# Reshaping a nanobody against a STAS-like domain

One lysine stands out on the helical surface of our target, a STAS-like domain-containing protein from Marinobacter. It offers the starting nanobody both a hydrocarbon stalk to lean against and a charged tip to pair with. None of these binders has been made or tested, so every structure and binding effect is a prediction.

Target: MNTEKYTINGCSLASRSAAVSEREKLASAISRGSVIIYDLSSVVSVSSSYADELFGVLVMQFGLDKVLDSLKVVGANKGVLRVIAEAMKERTTVNAA

Starting nanobody: QVQLQESGGGLVQPGGSLRLSCTASESVNDTIFIGWYRQISGKERELVARIEQDGPIIDYSDSVKGRFTITRDNTKNTVYLQMNSLKRGDTAVYYCNAFILGEDGLRQIWGQGTQVTVSS

This is the structural model for those sequences.
Amino acid sequence: MNTEKYTINGCSLASRSAAVSEREKLASAISRGSVIIYDLSSVVSVSSSYADELFGVLVMQFGLDKVLDSLKVVGANKGVLRVIAEAMKERTTVNAA
Amino acid sequence: QVQLQESGGGLVQPGGSLRLSCTASESVNDTIFIGWYRQISGKERELVARIEQDGPIIDYSDSVKGRFTITRDNTKNTVYLQMNSLKRGDTAVYYCNAFILGEDGLRQIWGQGTQVTVSS
Repeated sequence: MNTEKYTINGCSLASRSAAVSEREKLASAISRGSVIIYDLSSVVSVSSSYADELFGVLVMQFGLDKVLDSLKVVGANKGVLRVIAEAMKERTTVNAA
Repeated sequence: QVQLQESGGGLVQPGGSLRLSCTASESVNDTIFIGWYRQISGKERELVARIEQDGPIIDYSDSVKGRFTITRDNTKNTVYLQMNSLKRGDTAVYYCNAFILGEDGLRQIWGQGTQVTVSS
């Protein structure tokens, strides 16, 4: 088992295209069996659309349990965490919404 | 800090029923999902069922759909797993689990586990 550390750059996360780029990196690491430490300490805000494209789509692809086991979000403020949690929750009950 | 305590496991014949209980040590306002996982001997833990704390979402693994029902009693901080039509393949340690929004991030909290044995 390998641990990889990634830091998200930016304080206001809103661009779906940027979210896709981040998701592709994380998905690749999850596929090779890594545990990811994902540092969001610089992030002040995240839009629902960004959170869905990054975290929601990962949950759709791998399932909630795999994402929670593989991806450890650290340093995020409570507002950001709530947006992420809602995005992840929305994808746990519907495949390919 | 929330602690989860399971009960209700035991020995049952195939086709029988059991009801598991999971009680949280206090009301948890930041719980997103609470539910049940199981570990069949020699395998990794797997989802059995989970229920959204503050909404309508309920998620079951395919292997238990139609046989198991998860319910919640918020007045007792308790979640129940009604297990019907039990099969030998359901023999496992069953763990209560909560997915929560913690102070430092998104976390899971695990109970100690309760043994369910389905003997032929």

Numbering runs sequentially along each chain and follows no antibody scheme. That lysine is the target's Lys89, met by binder residues Ile32, Phe33 and Glu52. The binder's CDR3 covers target Leu64, Leu68, Leu81 and Met88, while its Tyr37 and Arg50 engage target Asp65. Each variant is built on the current lead, initially the starting nanobody, and judged against it.

## 1. p.Gly105Ser

Our calculations indicate that p.Gly105Ser strongly favors complex formation. In CDR3, glycine only grazes target Val73 and Leu81, and serine merely adds a brush with Val74. The neighboring binder Asp104, however, gains backbone hydrogen bonds to target Gly75 and Ala76 and rests against Gly75. Serine is less flexible than glycine and may settle the loop. This variant becomes the current lead.

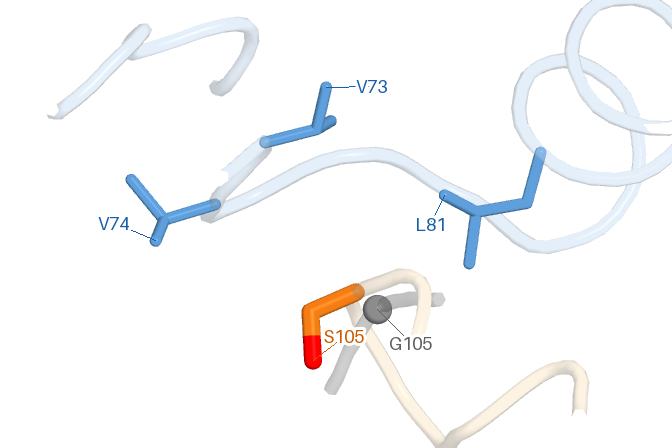
The p.Gly105Ser swap beside target Val73, Val74 and Leu81, with the old residue gray, the new one orange and the target blue. In every panel, a dashed line is a polar contact in that particular model; only those that persist from model to model count as bonds in the text.

## 2. p.Phe33Gln + p.Gln108Arg

Adding p.Phe33Gln + p.Gln108Arg should make binding much weaker. In CDR1, the Phe33 ring lies against target Leu64, Lys89 and Thr92, whereas glutamine hardly reaches Lys89. In CDR3, position 108 trades packing with target Leu68 for a salt bridge to Asp65. Both swaps surrender nonpolar contact, so either could be responsible.

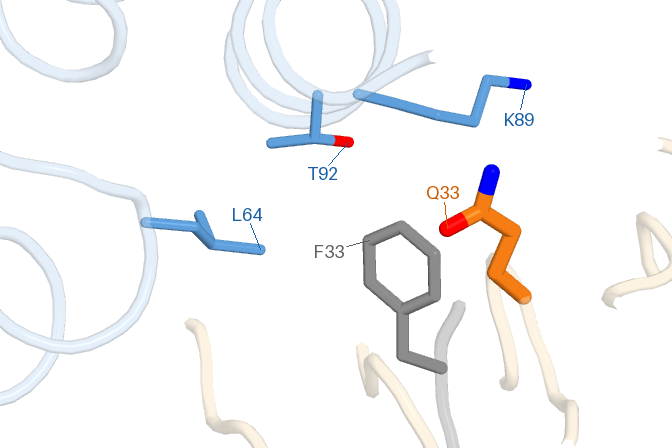
The p.Phe33Gln swap with target Leu64, Lys89 and Thr92.

## 3. p.Glu52Gln

Following p.Glu52Gln, predicted binding is reduced. The CDR2 glutamate lies along target Lys89 and pairs with its charge, while the similarly sized but neutral glutamine makes only glancing contact. Losing the salt bridge and the packing together probably explains the cost, and Glu52 stays.

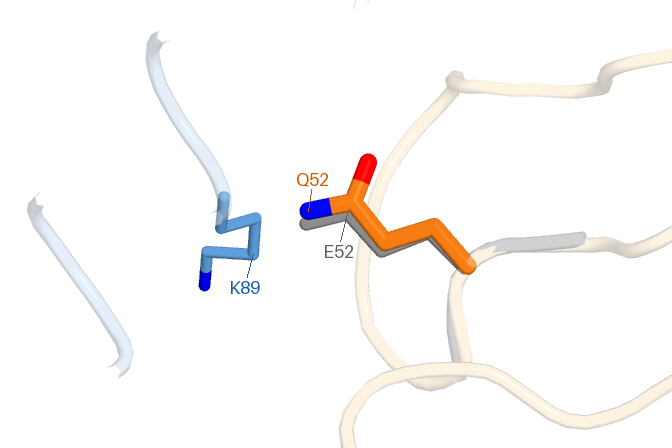
The p.Glu52Gln swap beside target Lys89.

## 4. p.Phe33Val

The calculations indicate that p.Phe33Val strongly disfavors complex formation. Valine still meets target Lys89 but seems too short for Leu64 and Thr92. Elsewhere, hydrogen bonds from binder Tyr37 to target Asp65 and from binder Asp104 to target Gly75 disappear. New contacts from the binder's Leu106 and Gln108 evidently do not compensate.

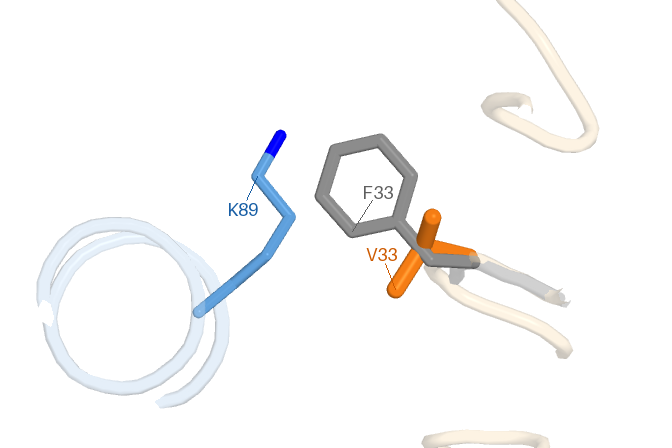
The p.Phe33Val swap near target Lys89, with the old binder superposed on the new pose.

## 5. p.Ile32Asn + p.Glu52Asp

With p.Ile32Asn + p.Glu52Asp, the binder should hold far more weakly. Ile32 in CDR1 nestles against target Ala85 and Lys89, but asparagine finds no lasting contact. The shorter Asp52 keeps the Lys89 salt bridge without the packing. Although binder Thr31 now meets the lysine, the pair of swaps probably removes too much nonpolar cover.

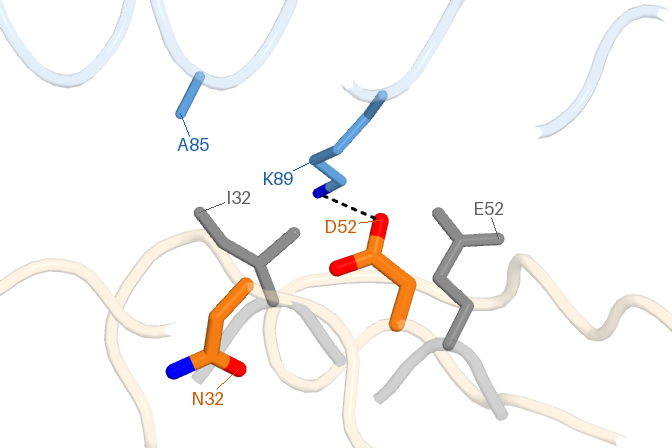
The p.Ile32Asn + p.Glu52Asp swaps with target Ala85 and Lys89.

## 6. p.Arg50Met

After p.Arg50Met, predicted binding drops sharply. This CDR2 arginine leans on target Leu64 and forms a salt bridge with Asp65. Methionine keeps a long chain without the charge, which suggests that the polar tip matters. The variant cannot be placed reliably on the target, so its contacts are unknown.

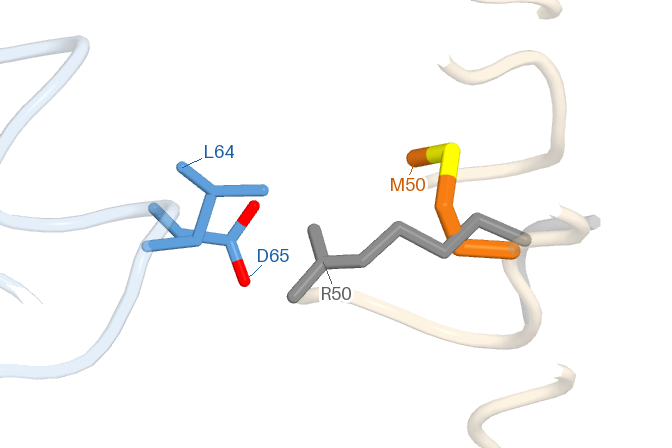
The p.Arg50Met variant superposed on the earlier pose, beside target Leu64 and Asp65.

## 7. p.Asp30Phe + p.Ile57Val

By our calculations, p.Asp30Phe + p.Ile57Val strongly disfavors the complex. In CDR1, Asp30 skims target Lys78, and phenylalanine skims Lys78 and Arg82. In CDR2, either residue at 57 sits against target Thr93. These local contacts explain little. Farther off, binder Asp104 loses its backbone bonds to target Gly75 and Ala76, and removing an acid near two basic residues may also hurt.

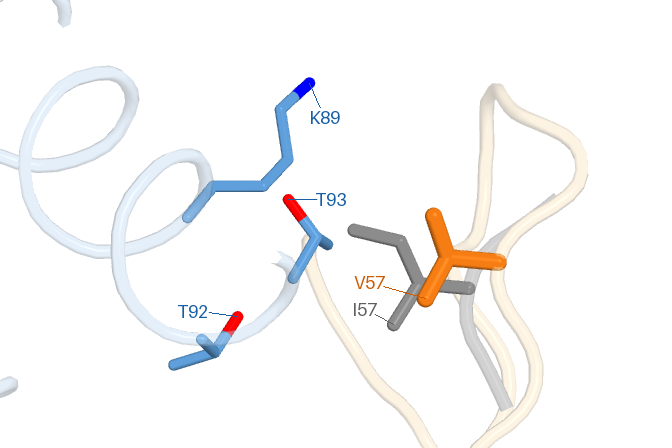
The p.Ile57Val swap with target Lys89, Thr92 and Thr93.

## 8. p.Asp104Gly

Adding p.Asp104Gly should leave binding about the same. Glycine gives up the packing against target Gly75 but keeps the hydrogen bonds to Gly75 and Ala76, which need only backbone atoms. Binder Ser105 also gains a bond to the target's Val73 backbone. The acid appears dispensable, though the current lead retains it.

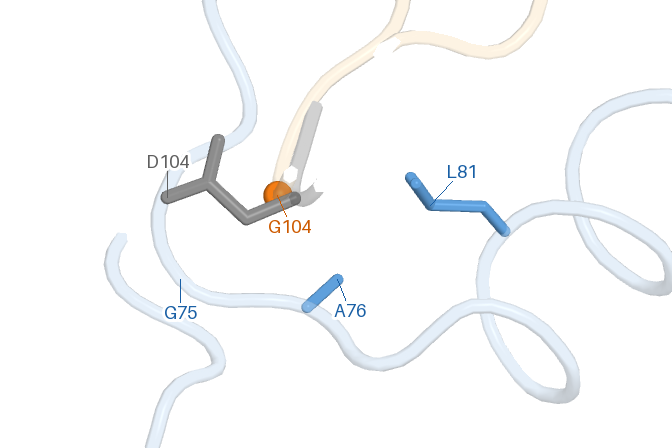
The p.Asp104Gly swap with target Gly75, Ala76 and Leu81.

## 9. p.Leu101Trp

Following p.Leu101Trp, modelled binding is greatly reduced. The CDR3 leucine fits against target Leu81 and Arg82, while tryptophan lies against Arg82 and Ala85. The broad, rigid indole seems unable to reproduce the leucine-to-leucine fit, so Leu101 stays.

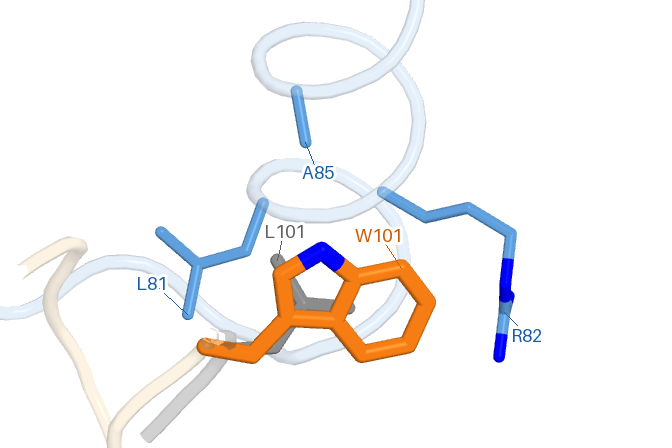
The p.Leu101Trp swap with target Leu81, Arg82 and Ala85.

## 10. p.Asp30Trp + p.Arg50Asp

Our calculations indicate that p.Asp30Trp + p.Arg50Asp heavily disfavors complex formation. No dependable binding geometry emerges. Asp30 has only a faint contact with target Lys78 to lose, whereas replacing Arg50 puts an acid where target Asp65 had a positive partner. Repulsion is plausible, but the two swaps cannot be separated here.

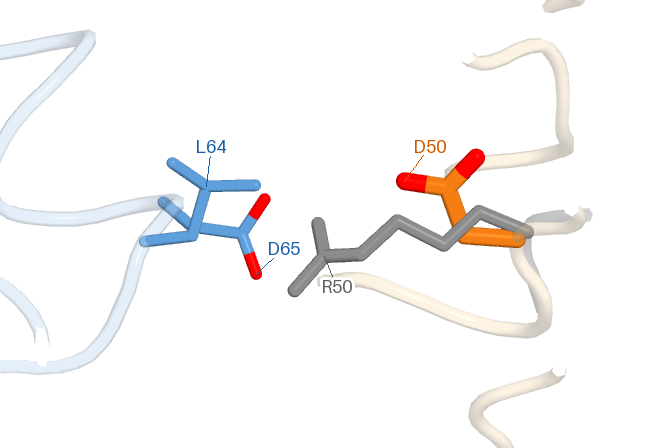
The p.Arg50Asp swap beside target Leu64 and Asp65, with the variant superposed on the earlier pose.

## 11. p.Phe33Ile

Putting p.Phe33Ile into the binder should make binding tighter. Isoleucine lets go of target Leu64 but holds Lys89 and, unlike valine, Thr92. Around it, the binder's framework Arg45 gains a salt bridge to target Asp65, while binder Leu47 and Arg50 settle against target Val94 and Thr92, respectively. These gains apparently outweigh contacts lost by the binder's Ile32, Tyr37 and Ile57. This variant becomes the current lead.

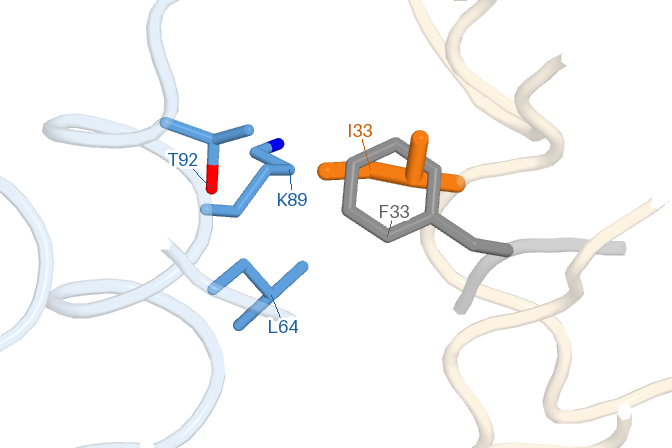
The p.Phe33Ile swap with target Leu64, Lys89 and Thr92.

## 12. p.Asp104Thr

Following p.Asp104Thr, predicted binding is essentially unaltered. In the current lead, Asp104 only brushes target Val73, Ala76 and Leu81. Threonine extends that light touch to Val74 and Gly75 without forming anything firm, and is not carried forward.

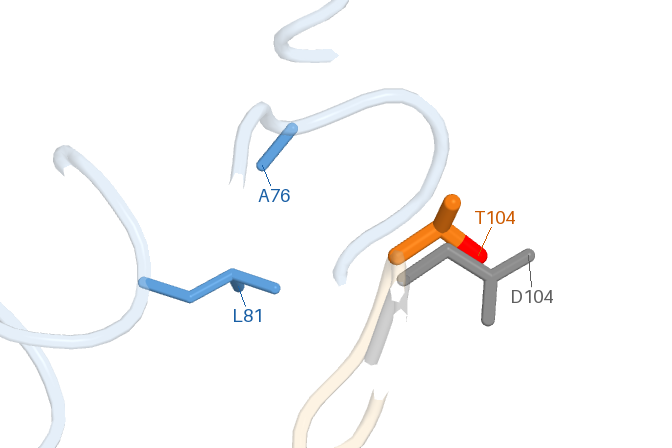
The p.Asp104Thr swap with target Ala76 and Leu81.

## 13. p.Glu52Gln + p.Gln108Asn

In our calculations, p.Glu52Gln + p.Gln108Asn strongly disfavors the complex. Binder Gln108 now lies against target Asp65 and Leu68 and hydrogen bonds to Asp69 and the Asp65 backbone. Asparagine, one carbon shorter, keeps only Leu68. Gln52 stays against target Lys89 without the salt bridge, and binder Arg45 loses its bridge to Asp65. The combined polar losses probably account for the decline.

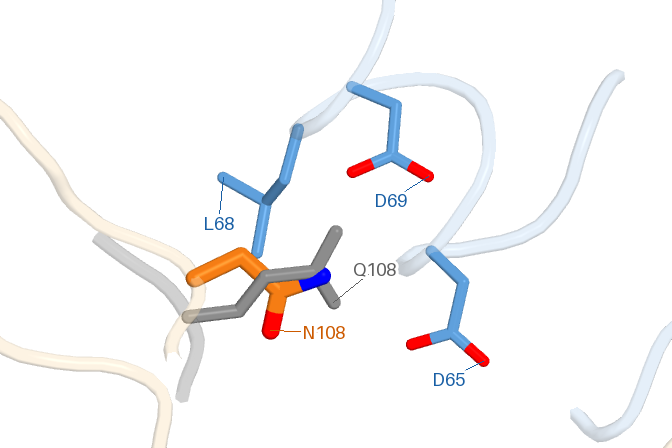
The p.Gln108Asn swap with target Asp65, Leu68 and Asp69.

## 14. p.Gly55Thr + p.Ile58Thr

Adding p.Gly55Thr + p.Ile58Thr should tighten binding. Neither CDR2 position keeps regular contact with the target, before or after. Nearby, binder Asp59 gains a hydrogen bond to the backbone of target Val94, while binder Arg50 stops packing against target Thr92. The benefit is presumably indirect, perhaps through loop shape, and cannot be assigned to either swap. Both enter the current lead.

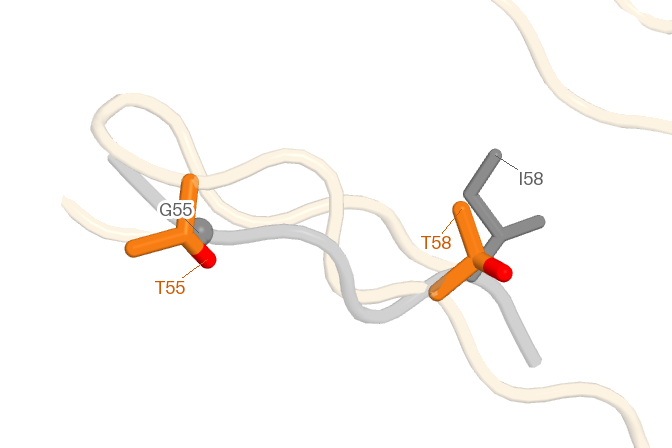
The p.Gly55Thr + p.Ile58Thr swaps, with no target residue near enough to draw.

## 15. p.Phe99Trp

After p.Phe99Trp, computed binding is much reduced. Either ring at this CDR3 position contacts target Leu64, Leu68, Ala85 and Met88, so the extra bulk may act by displacing its neighbors. Binder Ile33 and Arg50 lose their holds on target Thr92, and binder Arg45 loses its salt bridge. Renewed bonds from the binder's Tyr37, Arg50 and Asp104 do not rescue the variant.

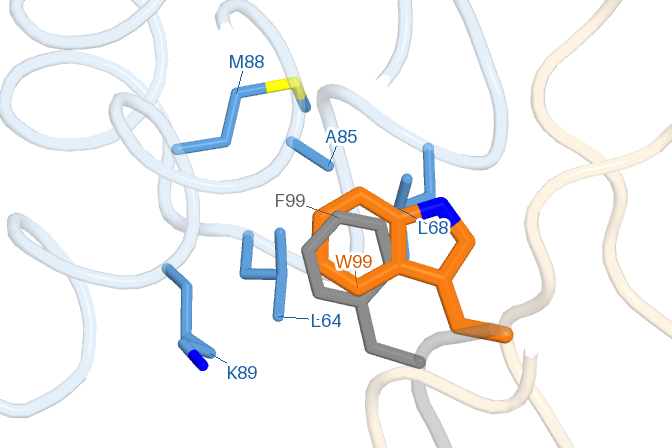
The p.Phe99Trp swap with target Leu64, Leu68, Ala85, Met88 and Lys89.

## 16. p.Glu52Gln

Our calculations indicate that p.Glu52Gln is now roughly neutral toward complex formation. The salt bridge goes, but glutamine stays packed against target Lys89, unlike in variant 3. Glu52 also now sits near the like-charged target Glu90, so removing its charge may relieve some repulsion. Elsewhere, binder Asp59 releases target Val94 and binder Arg50 regains packing with target Thr92. The current lead keeps Glu52.

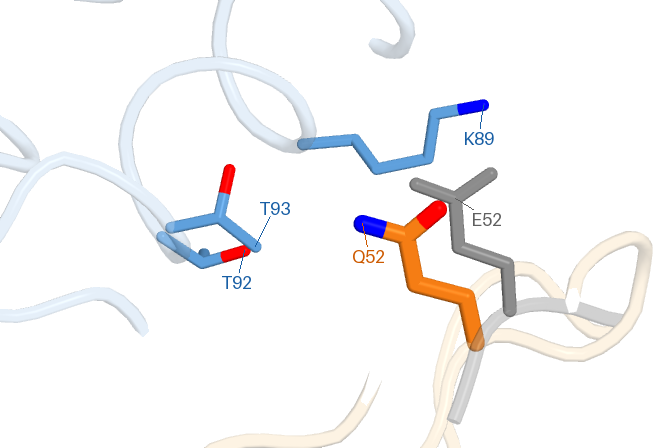
The p.Glu52Gln swap with target Lys89, Thr92 and Thr93.

## 17. p.Ile33Asp

Introducing p.Ile33Asp should make binding far weaker. Isoleucine supplies a nonpolar surface for target Lys89 and Thr92, and with aspartate no trustworthy arrangement of the complex is found. An acid might seem a natural partner for lysine, but this position appears to need hydrocarbon contact.

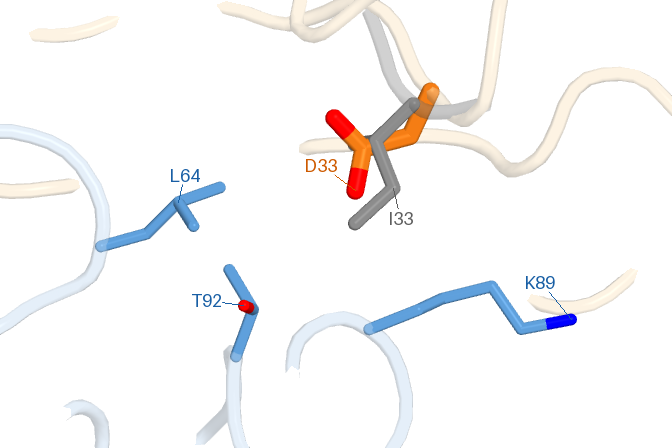
The p.Ile33Asp variant superposed on the earlier pose, with target Leu64, Lys89 and Thr92.

## 18. p.Asp104Thr

Following p.Asp104Thr on this newer background, predicted binding is again about the same. Aspartate grazes target Val73 and Leu81, and threonine adds equally faint contacts with Val74, Gly75 and Ala76. The swap is not kept.

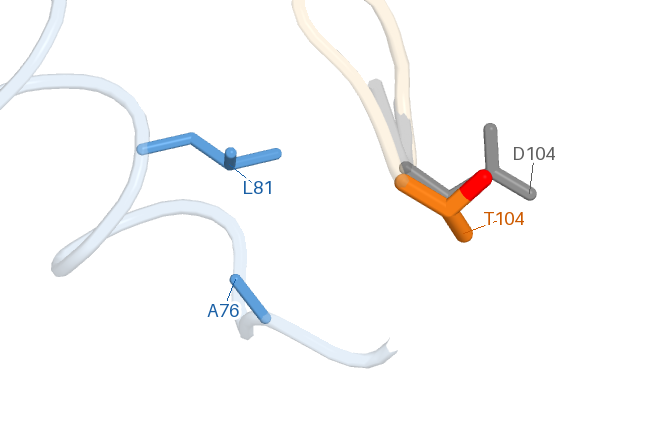
The p.Asp104Thr swap beside target Ala76 and Leu81.

## What this target wants

The best design is variant 14, carrying p.Phe33Ile + p.Gly55Thr + p.Ile58Thr + p.Gly105Ser. It is predicted to bind far better than the starting nanobody, and its interface is modelled with confidence.

Final nanobody: QVQLQESGGGLVQPGGSLRLSCTASESVNDTIIIGWYRQISGKERELVARIEQDTPITDYSDSVKGRFTITRDNTKNTVYLQMNSLKRGDTAVYYCNAFILGEDSLRQIWGQGTQVTVSS

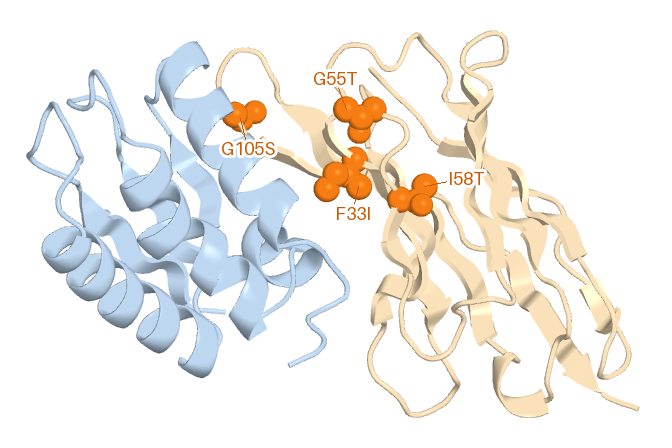
The final complex, with the target pale blue, the binder pale orange and side chains that differ from the start as orange spheres.

The predictions favor nonpolar side chains of closely matched size. Binder Ile32 and Ile33 cover target Lys89, and position 33 does best with a hydrophobic residue that also reaches target Thr92. Binder Phe99 and Leu101 suit the leucine-rich helical surface, with Leu106 alongside.

Around that core, they favor long polar side chains: Arg50 for target Asp65 or the Thr92 backbone, and probably Gln108 for target Asp65 and Asp69, though it is never changed alone. Glu52 suits target Lys89, but the value of its charge depends on its surroundings. Ser105 and the Thr55 and Thr58 pair seem to help indirectly, while position 104 tolerates glycine or threonine.

The changes to avoid, by these predictions, are valine or an acid at binder position 33, tryptophan at 99 or 101, and loss of the arginine at 50.